Substitutions in a minibinder against a Nitrospira transcriptional regulator

The target is a transcriptional regulator from Nitrospira, or possibly one domain of it.

Target sequence: MEPIIPRDVGLFILKRIDSIAQLEAVLLLRQSPDTWWECKEVADRLYIPEKNCAPILAGLCGQGLLVCVNEQTKPVYRYRPDTGDLREMVDRLAYYYSKHLVPVSNLVHAKARTRIEGFARAFDLTSEE

Starting binder sequence: MSVDEEEEEVLERFGRAGRMALLEAHFQFQLLNDIFGGEISPELRRAMIRLIILRILRDFKNIEDSAIEEIREIRRRRRRRR

The two are predicted to dock like this:
């Protein structure tokens, strides 16, 4: 069966997107690409604690998906993929997320799932060998 | 931003937060079924299901309370401005 999510989009998710909150953060800022956001504003819009949001935004900046500048000693963030290819990939991510919510979420959770499976095997929770 | 647009934005936030909470809960049910499903006691299975459900209810209650308070604040600002 052909994969519902194209291979290159799936690899992008596996490499770059570590959580649903991170995915929703980049797509939120993409909706208003000319707007500069403080961390608290993004956290409020996503209904997550600011302490959880700050590393998400910093990580997205480090990946070249957002730009971050200090405005009067407080960081502000805006959507600005470093390259046109990266911008196009995020556009495709948004499309496939909107069309195939659960398959995309499964890819987002794949690394955590693998880690949990390894933990379960180490404590003999799923294997009788 | 008009008041109607402010209220619509709050509703959009409520929907986004709900989607996030449900996707995380779905993942937790997948883990329970796929990794732990046949190997744990009925008592432990019930406890895990209960914890997932309680987390869902708490998340939705918190999202709802936050959204209602924001709508109330928007409407209080409207009344003060007249």
């Amino acid at each position: 069966m052909e994969p519902i999510i194209p291979r290159d989009v799936g690899l992008f998710i596996l490499k770059r997107i570590d959580s649903i909150a991170q995915l929703e953060a980049v797509l939120l800022l993409r909706q208003s690409p000319d707007t500069w956001w403080e961390c608290k504003e993004v956290a409020d819009r996503l209904y997550i604690p600011e302490k959880n949001c700050a590393p998400i935004l910093a990580g997205l900046c480090g990946q070249g998906l957002l730009v971050c500048v200090n405005e009067q000693t407080k960081p502000v963030y805006r959507y600005r993929p470093d390259t046109g290819d990266l911008r196009e990939m995020v556009d495709r991510l948004a499309y496939y997320y909107s069309k195939h919510l659960v398959p995309v979420s499964n890819l987002v959770h794949a690394k955590a799932r693998t880690r949990i499976e390894g933990f379960a095997r180490a404590f003999d929770l799923t294997s009788e060998e | 931003m008009s008041v109607d647009e402010e209220e619509e934005e709050v509703l959009e936030r409520f929907g986004r937060a709900g989607r996030m909470a449900l996707l995380e809960a779905h993942f937790q049910f997948q883990l329970l079924n796929d990794i732990f499903g046949g190997e744990i006691s009925p008592e432990l299975r019930r406890a895990m299901i209960r914890l997932i459900i309680l987390r869902i209810l708490r998340d939705f209650k918190n999202i709802e309370d936050s959204a209602i308070e924001e709508i109330r604040e928007i409407r209080r600002r409207r009344r003060r401005r007249r």

All structures and binding effects described here come from computation, not from experiment.

Trial 1. F27Y/D34S is made in the starting design, which serves as the parent until a variant betters it. Binder F27 rests against target H109, A112 and R113, and binder D34 forms a salt bridge with that arginine. The variant is expected to be a much weaker binder, and no reliable complex emerges. The added hydroxyl may fit poorly, or the loss of the acid may be costly.

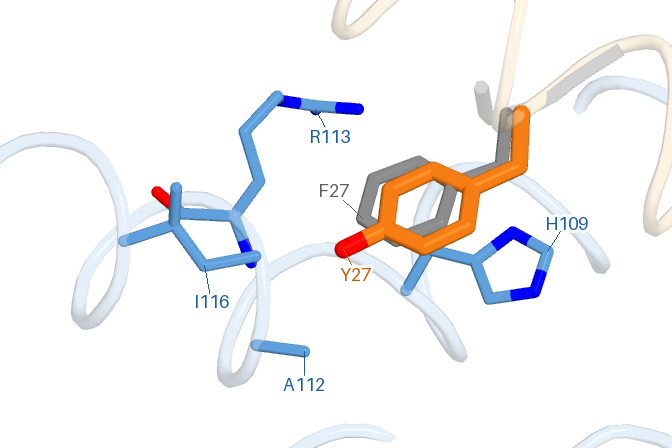
F27Y beside target H109, A112, R113 and I116, with the old side chain in gray, the new one in orange and target residues in blue. Here and below, any dashes link polar atoms that lie close in one sampled model; the text follows the consensus of the predictions, so the two can differ.

Trial 2. R16Y/L23S replaces an arginine that pairs with target E24, hydrogen-bonds to Q31 and touches L28 and L46, and a leucine nestled among target I20, Y97, L101 and S105. The modelled interface deteriorates sharply, leaving the binder's position uncertain. Tyrosine lacks the charge and serine the nonpolar bulk, so either could be responsible.

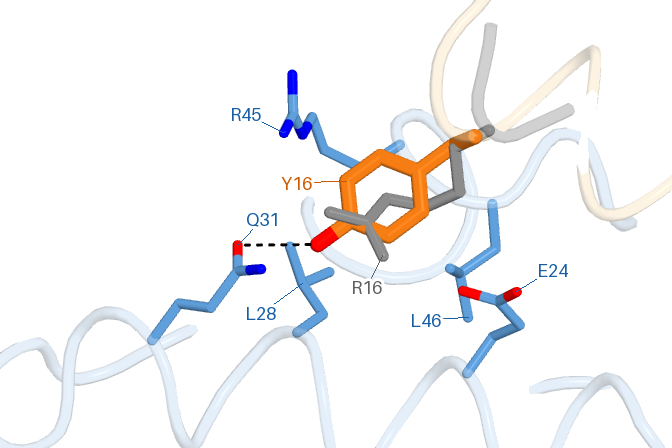
R16Y with target E24, L28, Q31, R45 and L46.

Trial 3. R19K/L23W/L31F alters the same leucine, together with R19, which pairs with target E24 and lies against L101, and L31, which touches target I116. The combination is predicted to be strongly deleterious. No dependable structure shows why, but the aromatic rings may be too bulky, and lysine keeps arginine's charge without its hydrogen-bonding geometry.

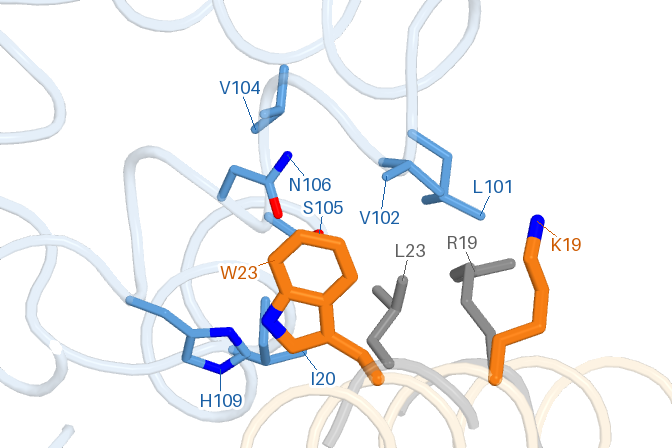
L23W and R19K, overlaid on the parent's pose, near target I20, L101, V102 and S105.

Trial 4. In R13Y/M20H, the outgoing arginine sits against the like-charged target R45, and the methionine against target I20, A21, E24 and L46. A far weaker binder is expected, with no well-defined placement. A rigid, polar histidine may be ill suited to the largely nonpolar surface that methionine covers, although the tyrosine could also contribute.

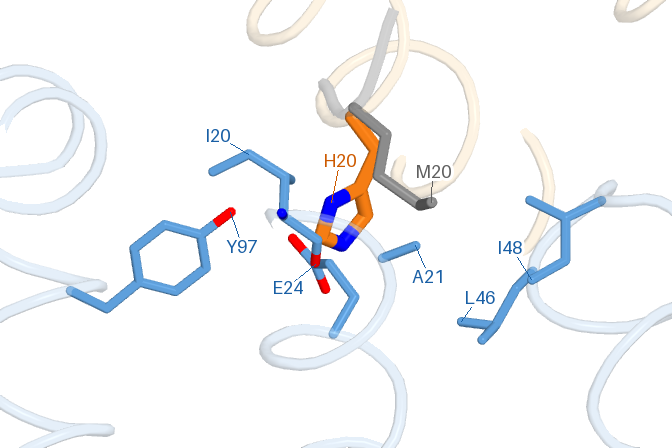
M20H, overlaid on the parent's pose, among target I20, A21, E24 and L46.

Trial 5. E9K/Q30M/D34F changes the binder's salt bridge partners for target R45 (E9) and R113 (D34), and its hydrogen bond partner for target N106 (Q30). The modelled interface deteriorates so much that the arrangement of the chains is unresolved. None of the new side chains is suited to these polar interactions, and their combined loss is a plausible cause.

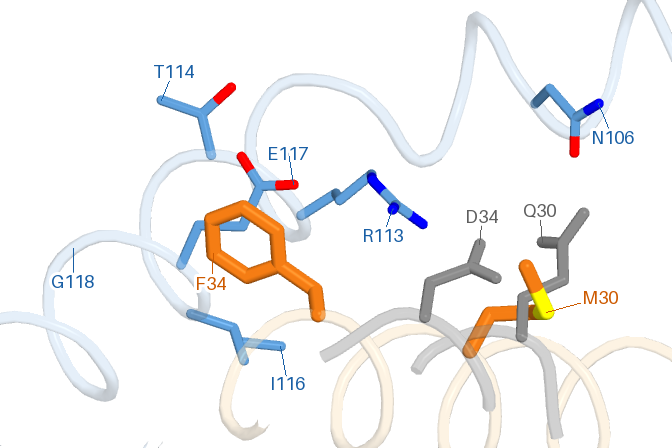
D34F and Q30M, overlaid on the parent's pose, near target N106, R113 and E117.

Trial 6. E9K/R19Y again replaces the glutamate facing target R45, now along with the arginine that meets target E24 and L101. The pair is predicted to be highly deleterious and yields no trustworthy complex. Tyrosine cannot form a salt bridge with the target's glutamate, and lysine may be repelled by R45.

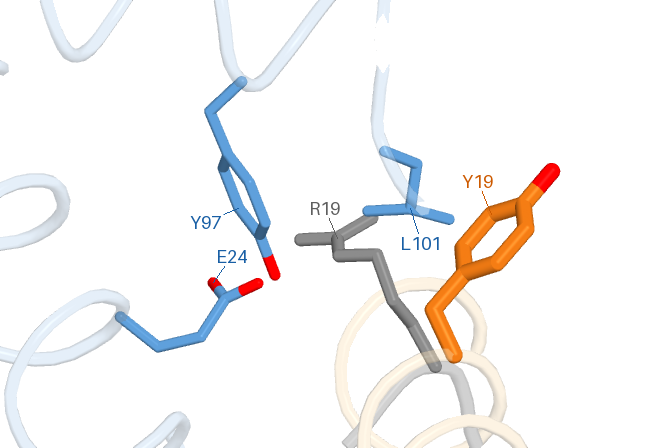
R19Y with target E24, Y97 and L101.

Trial 7. F29L/D34E involves a phenylalanine with no persistent target contact and the aspartate paired with target R113. The effect is predicted to be neutral, and the parent is retained. Binder L29 also stays clear of the target, while E34 keeps the salt bridge and binder Q30 gains a hydrogen bond to R113. Position 34 apparently accepts either length of acid.

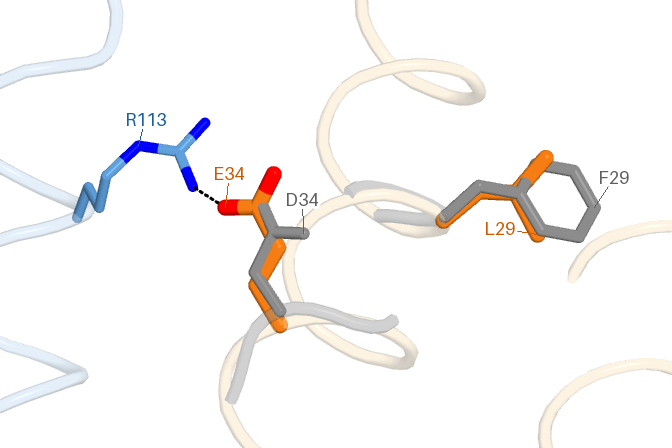
D34E and F29L, shown with target R113.

Trial 8. R19E/L31R replaces the arginine paired with target E24 and the leucine lying on target I116. The variant is expected to be a much weaker binder, and it has no settled position in the model. Acid would now face acid, and a charge would meet a nonpolar side chain. Either mismatch could explain the result.

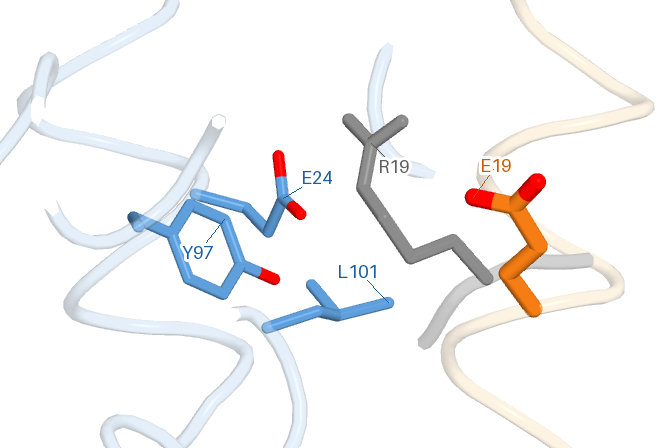
R19E, overlaid on the parent's pose, with target E24, Y97 and L101.

Trial 9. E9S/L23V shortens both the glutamate paired with target R45 and the leucine among target I20, Y97, L101 and S105. The modelled interface is about as good as before, so the parent stands. Binder S9 makes no lasting contact, suggesting that this salt bridge is dispensable. Binder V23 keeps the leucine's neighbours except Y97, which binder R19 now touches. A somewhat smaller nonpolar residue seems sufficient here.

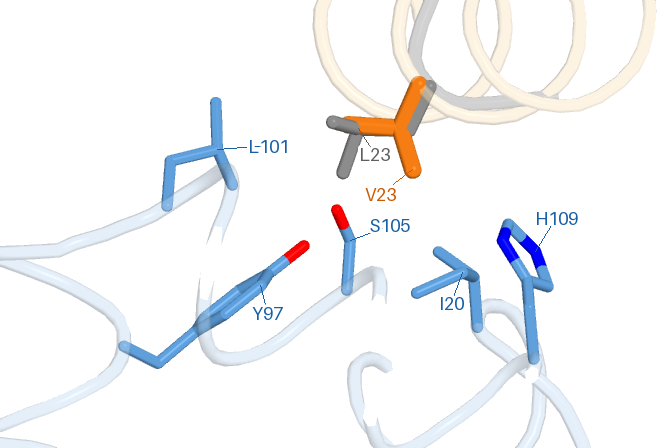
L23V among target I20, Y97, L101 and S105.

Trial 10. F27S/I63M changes the ring set against target H109, A112 and R113, and a second-helix isoleucine that only grazes target Y47. These substitutions are predicted to be severely deleterious, with no credible docking. Loss of the ring is the likelier cause, since I63 contributes little contact, but the two are not tested apart.

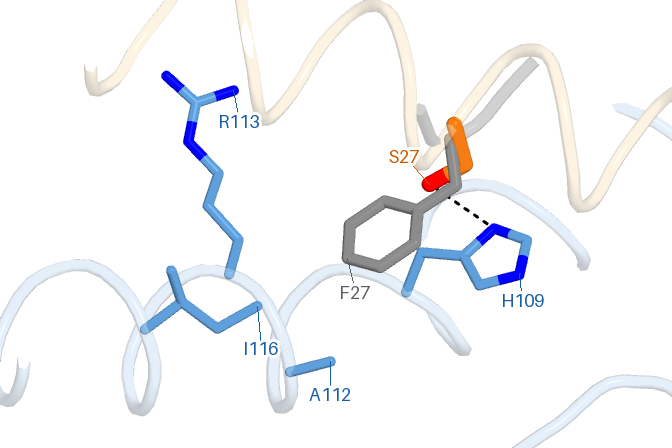
F27S facing target H109, A112, R113 and I116.

Trial 11. A17S/R19L/F27G alters an alanine touching target Y47, the arginine paired with target E24, and the same phenylalanine. The modelled interface deteriorates drastically, and the binder cannot be placed with assurance. Leucine forfeits the salt bridge, while glycine removes the ring and may loosen the helix, so no single cause can be assigned.

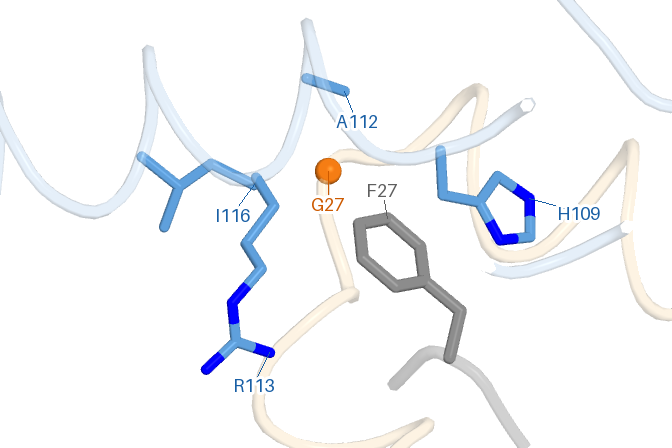
F27G, overlaid on the parent's pose, facing target H109, A112, R113 and I116.

Trial 12. F27Y/N62F/S66T combines tyrosine at position 27 with changes to N62, which has no regular target contact, and S66, which touches target Y47. The variant is expected to be a far weaker binder, again without a reliable complex. The acid at 34 is intact here, unlike in trial 1, which adds to the suspicion that the tyrosine hydroxyl is unwelcome, without proving it.

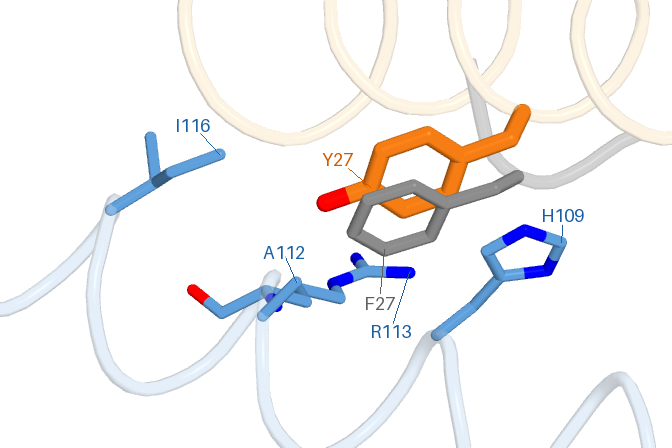
F27Y next to target H109, A112, R113 and I116.

Trial 13. L23A/E39Q/I63V changes the leucine beside target I20, Y97, L101 and S105, a loop glutamate touching target T126 near the like-charged E128, and the isoleucine skirting target Y47. The set is predicted to be markedly deleterious, and the binding geometry becomes uncertain. Alanine may be too small for a site that valine fills adequately, though the other substitutions cannot be excluded.

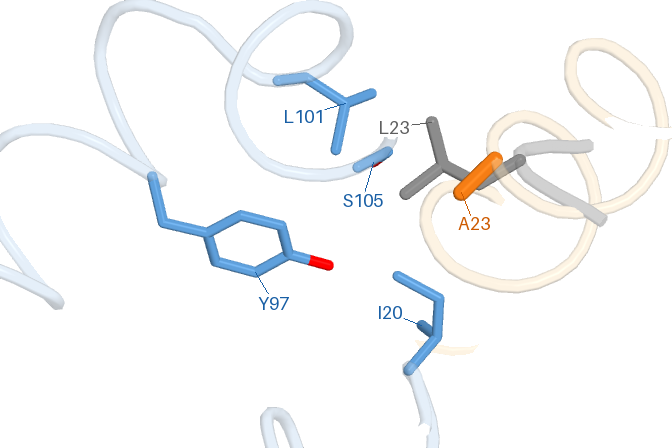
L23A with target I20, Y97, L101 and S105.

Trial 14. E9Q/I35V replaces the glutamate paired with target R45 and an isoleucine resting on target E117. The modelled interface improves, and this variant becomes the parent. Binder Q9 has no stable contact, and V35 still rests on E117. Since a salt bridge is lost and nothing is added, the contacts do not explain the gain.

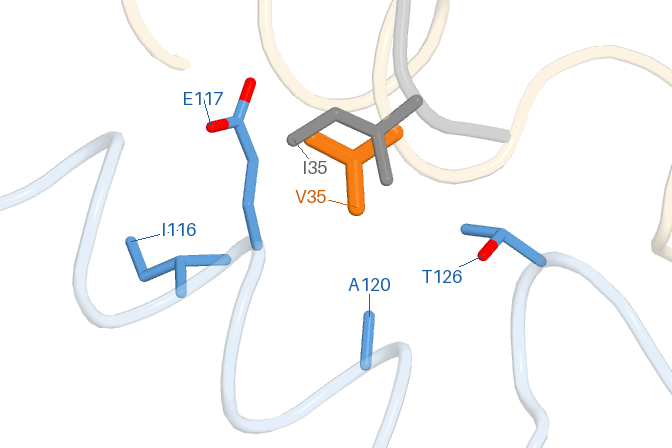
I35V near target I116, E117, A120 and T126.

Trial 15. M20E/E24S/A67F alters the methionine on target I20, A21, E24 and L46, the binder's own E24, which hydrogen-bonds to target H109, and an alanine at the fringe of target Y47. A much weaker binder is expected, and no convincing complex forms. Glutamate at 20 would put a charge among nonpolar residues and beside the target's E24, a likely penalty, though it is not isolated.

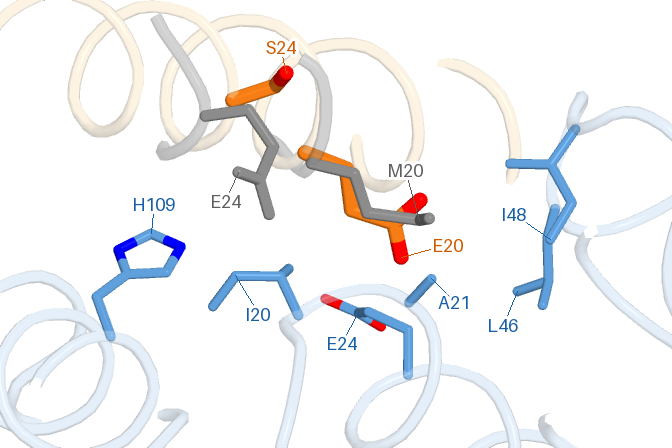
M20E and E24S, overlaid on the parent's pose, with target I20, A21, E24, L46 and H109.

Trial 16. R13D/F14A replaces the arginine pressed against target R45 and a phenylalanine in marginal contact with target Y47. The pair is predicted to be strongly beneficial and is carried into the new parent. Binder D13 forms a salt bridge with R45, binder Q9 now lies against and hydrogen-bonds to that arginine, and binder R16 bonds to its backbone. Binder A14 remains marginal to Y47. Turning repulsion into attraction probably drives the gain, although removing the ring may help.

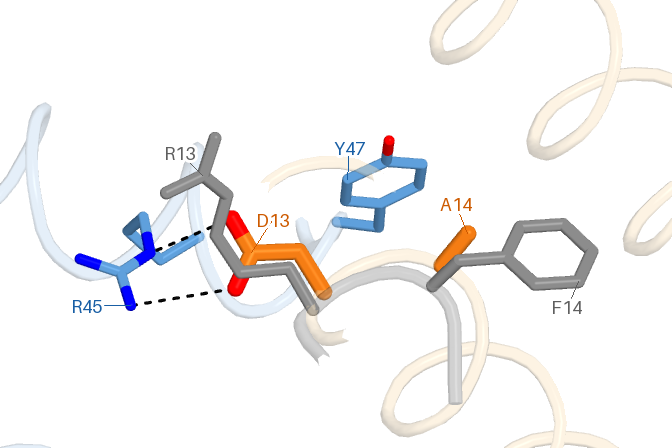
R13D and F14A with target R45 and Y47.

Trial 17. E24I/F27N changes the binder glutamate that touches target I20 and hydrogen-bonds to H109, and the ring on target H109, A112 and R113. The modelled interface deteriorates greatly. Binder I24 makes no sustained contact, N27 reaches only H109, and binder M20 loses target L46. Asparagine seems too small and polar to replace the ring, and the lost hydrogen bond may add to the cost.

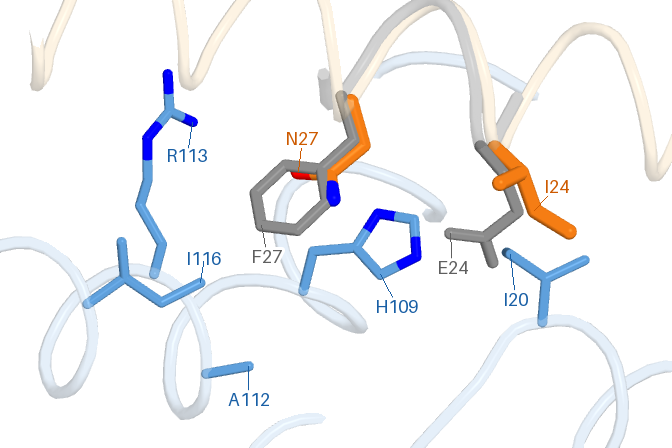
F27N and E24I near target I20, H109, A112 and R113.

Trial 18. D59R/S66Q/E70N lies in the second helix, where D59 has no consistent target contact, S66 touches target Y47 and E70 just brushes it. The variant is expected to be a stronger binder and takes over as parent. Binder R59 hydrogen-bonds to the backbone of Y47, Q66 lies against that tyrosine, and N70 also hydrogen-bonds to it. These additions appear to outweigh the lost contacts of binder M20 with target L46 and binder E24 with target I20.

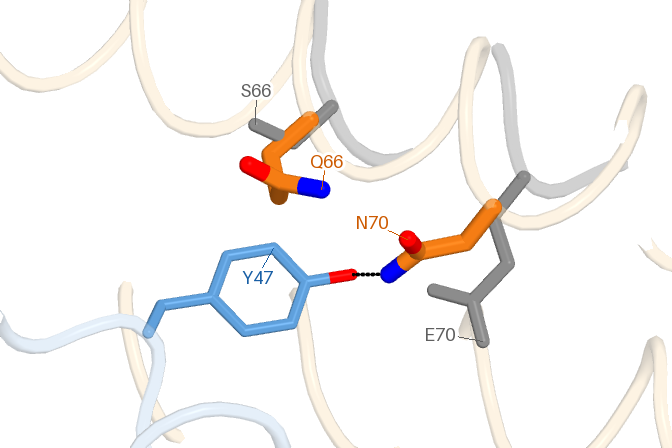
S66Q and E70N around target Y47.

Trial 19. M20I/H26G/E39Y alters the methionine on target I20, A21 and E24, a histidine on target V102, and the loop glutamate on target L125 and T126. The net effect is predicted to be neutral, and the parent is kept. The new isoleucine touches target I20 and E24 but not A21, while binder G26 and Y39 make no enduring contact. Nonpolar character may be enough at 20, and the contacts of 26 and 39 appear expendable.

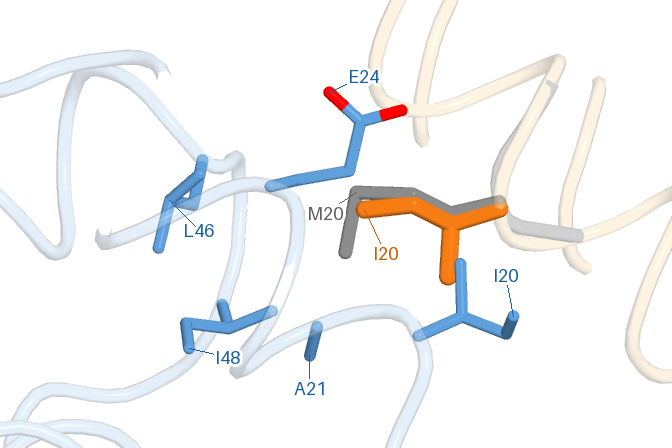
M20I among target I20, A21, E24, L46 and I48.

The best design is the variant from trial 18, carrying E9Q/R13D/F14A/I35V/D59R/S66Q/E70N. Its interface is modelled with confidence, and it is expected to be a much stronger binder than the starting design.

Final binder sequence: MSVDEEEEQVLEDAGRAGRMALLEAHFQFQLLNDVFGGEISPELRRAMIRLIILRILRRFKNIEDQAIENIREIRRRRRRRR

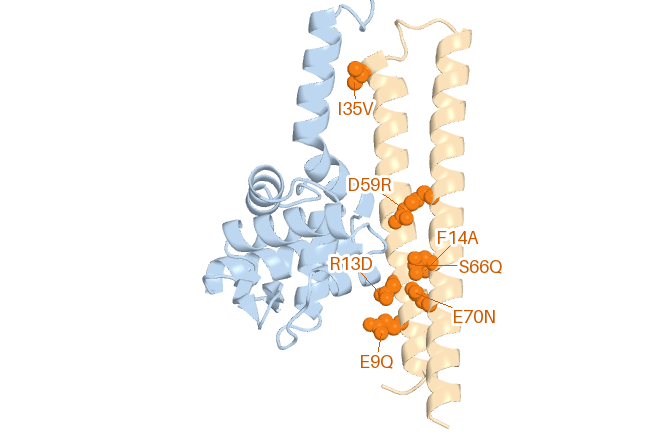
The final complex, with the target in pale blue, the binder in pale orange and the side chains that differ from the start as orange spheres.

The predictions favor a first helix with a nonpolar centre: methionine or isoleucine at binder position 20 against target I20, leucine or valine at 23 against target I20, L101 and S105, phenylalanine at 27 against target H109, A112 and R113, and leucine at 31 against target I116. Around this centre they favor complementary charges, with arginines at 16 and 19 for target E24, aspartate at 13 for target R45, and either acid at 34 for target R113. Glutamine at 9, glutamate at 24 and glutamine at 30 supply hydrogen bonds to target R45, H109 and N106, respectively. On the second helix, arginine at 59, glutamine at 66 and asparagine at 70 are favored as a group around target Y47.

The predictions argue against a positive charge at 13, polar or charged residues at 20, very small or very bulky residues at 23, and any of the tested replacements for binder R19 or F27. Because every trial combines substitutions, these preferences for individual positions remain inferences.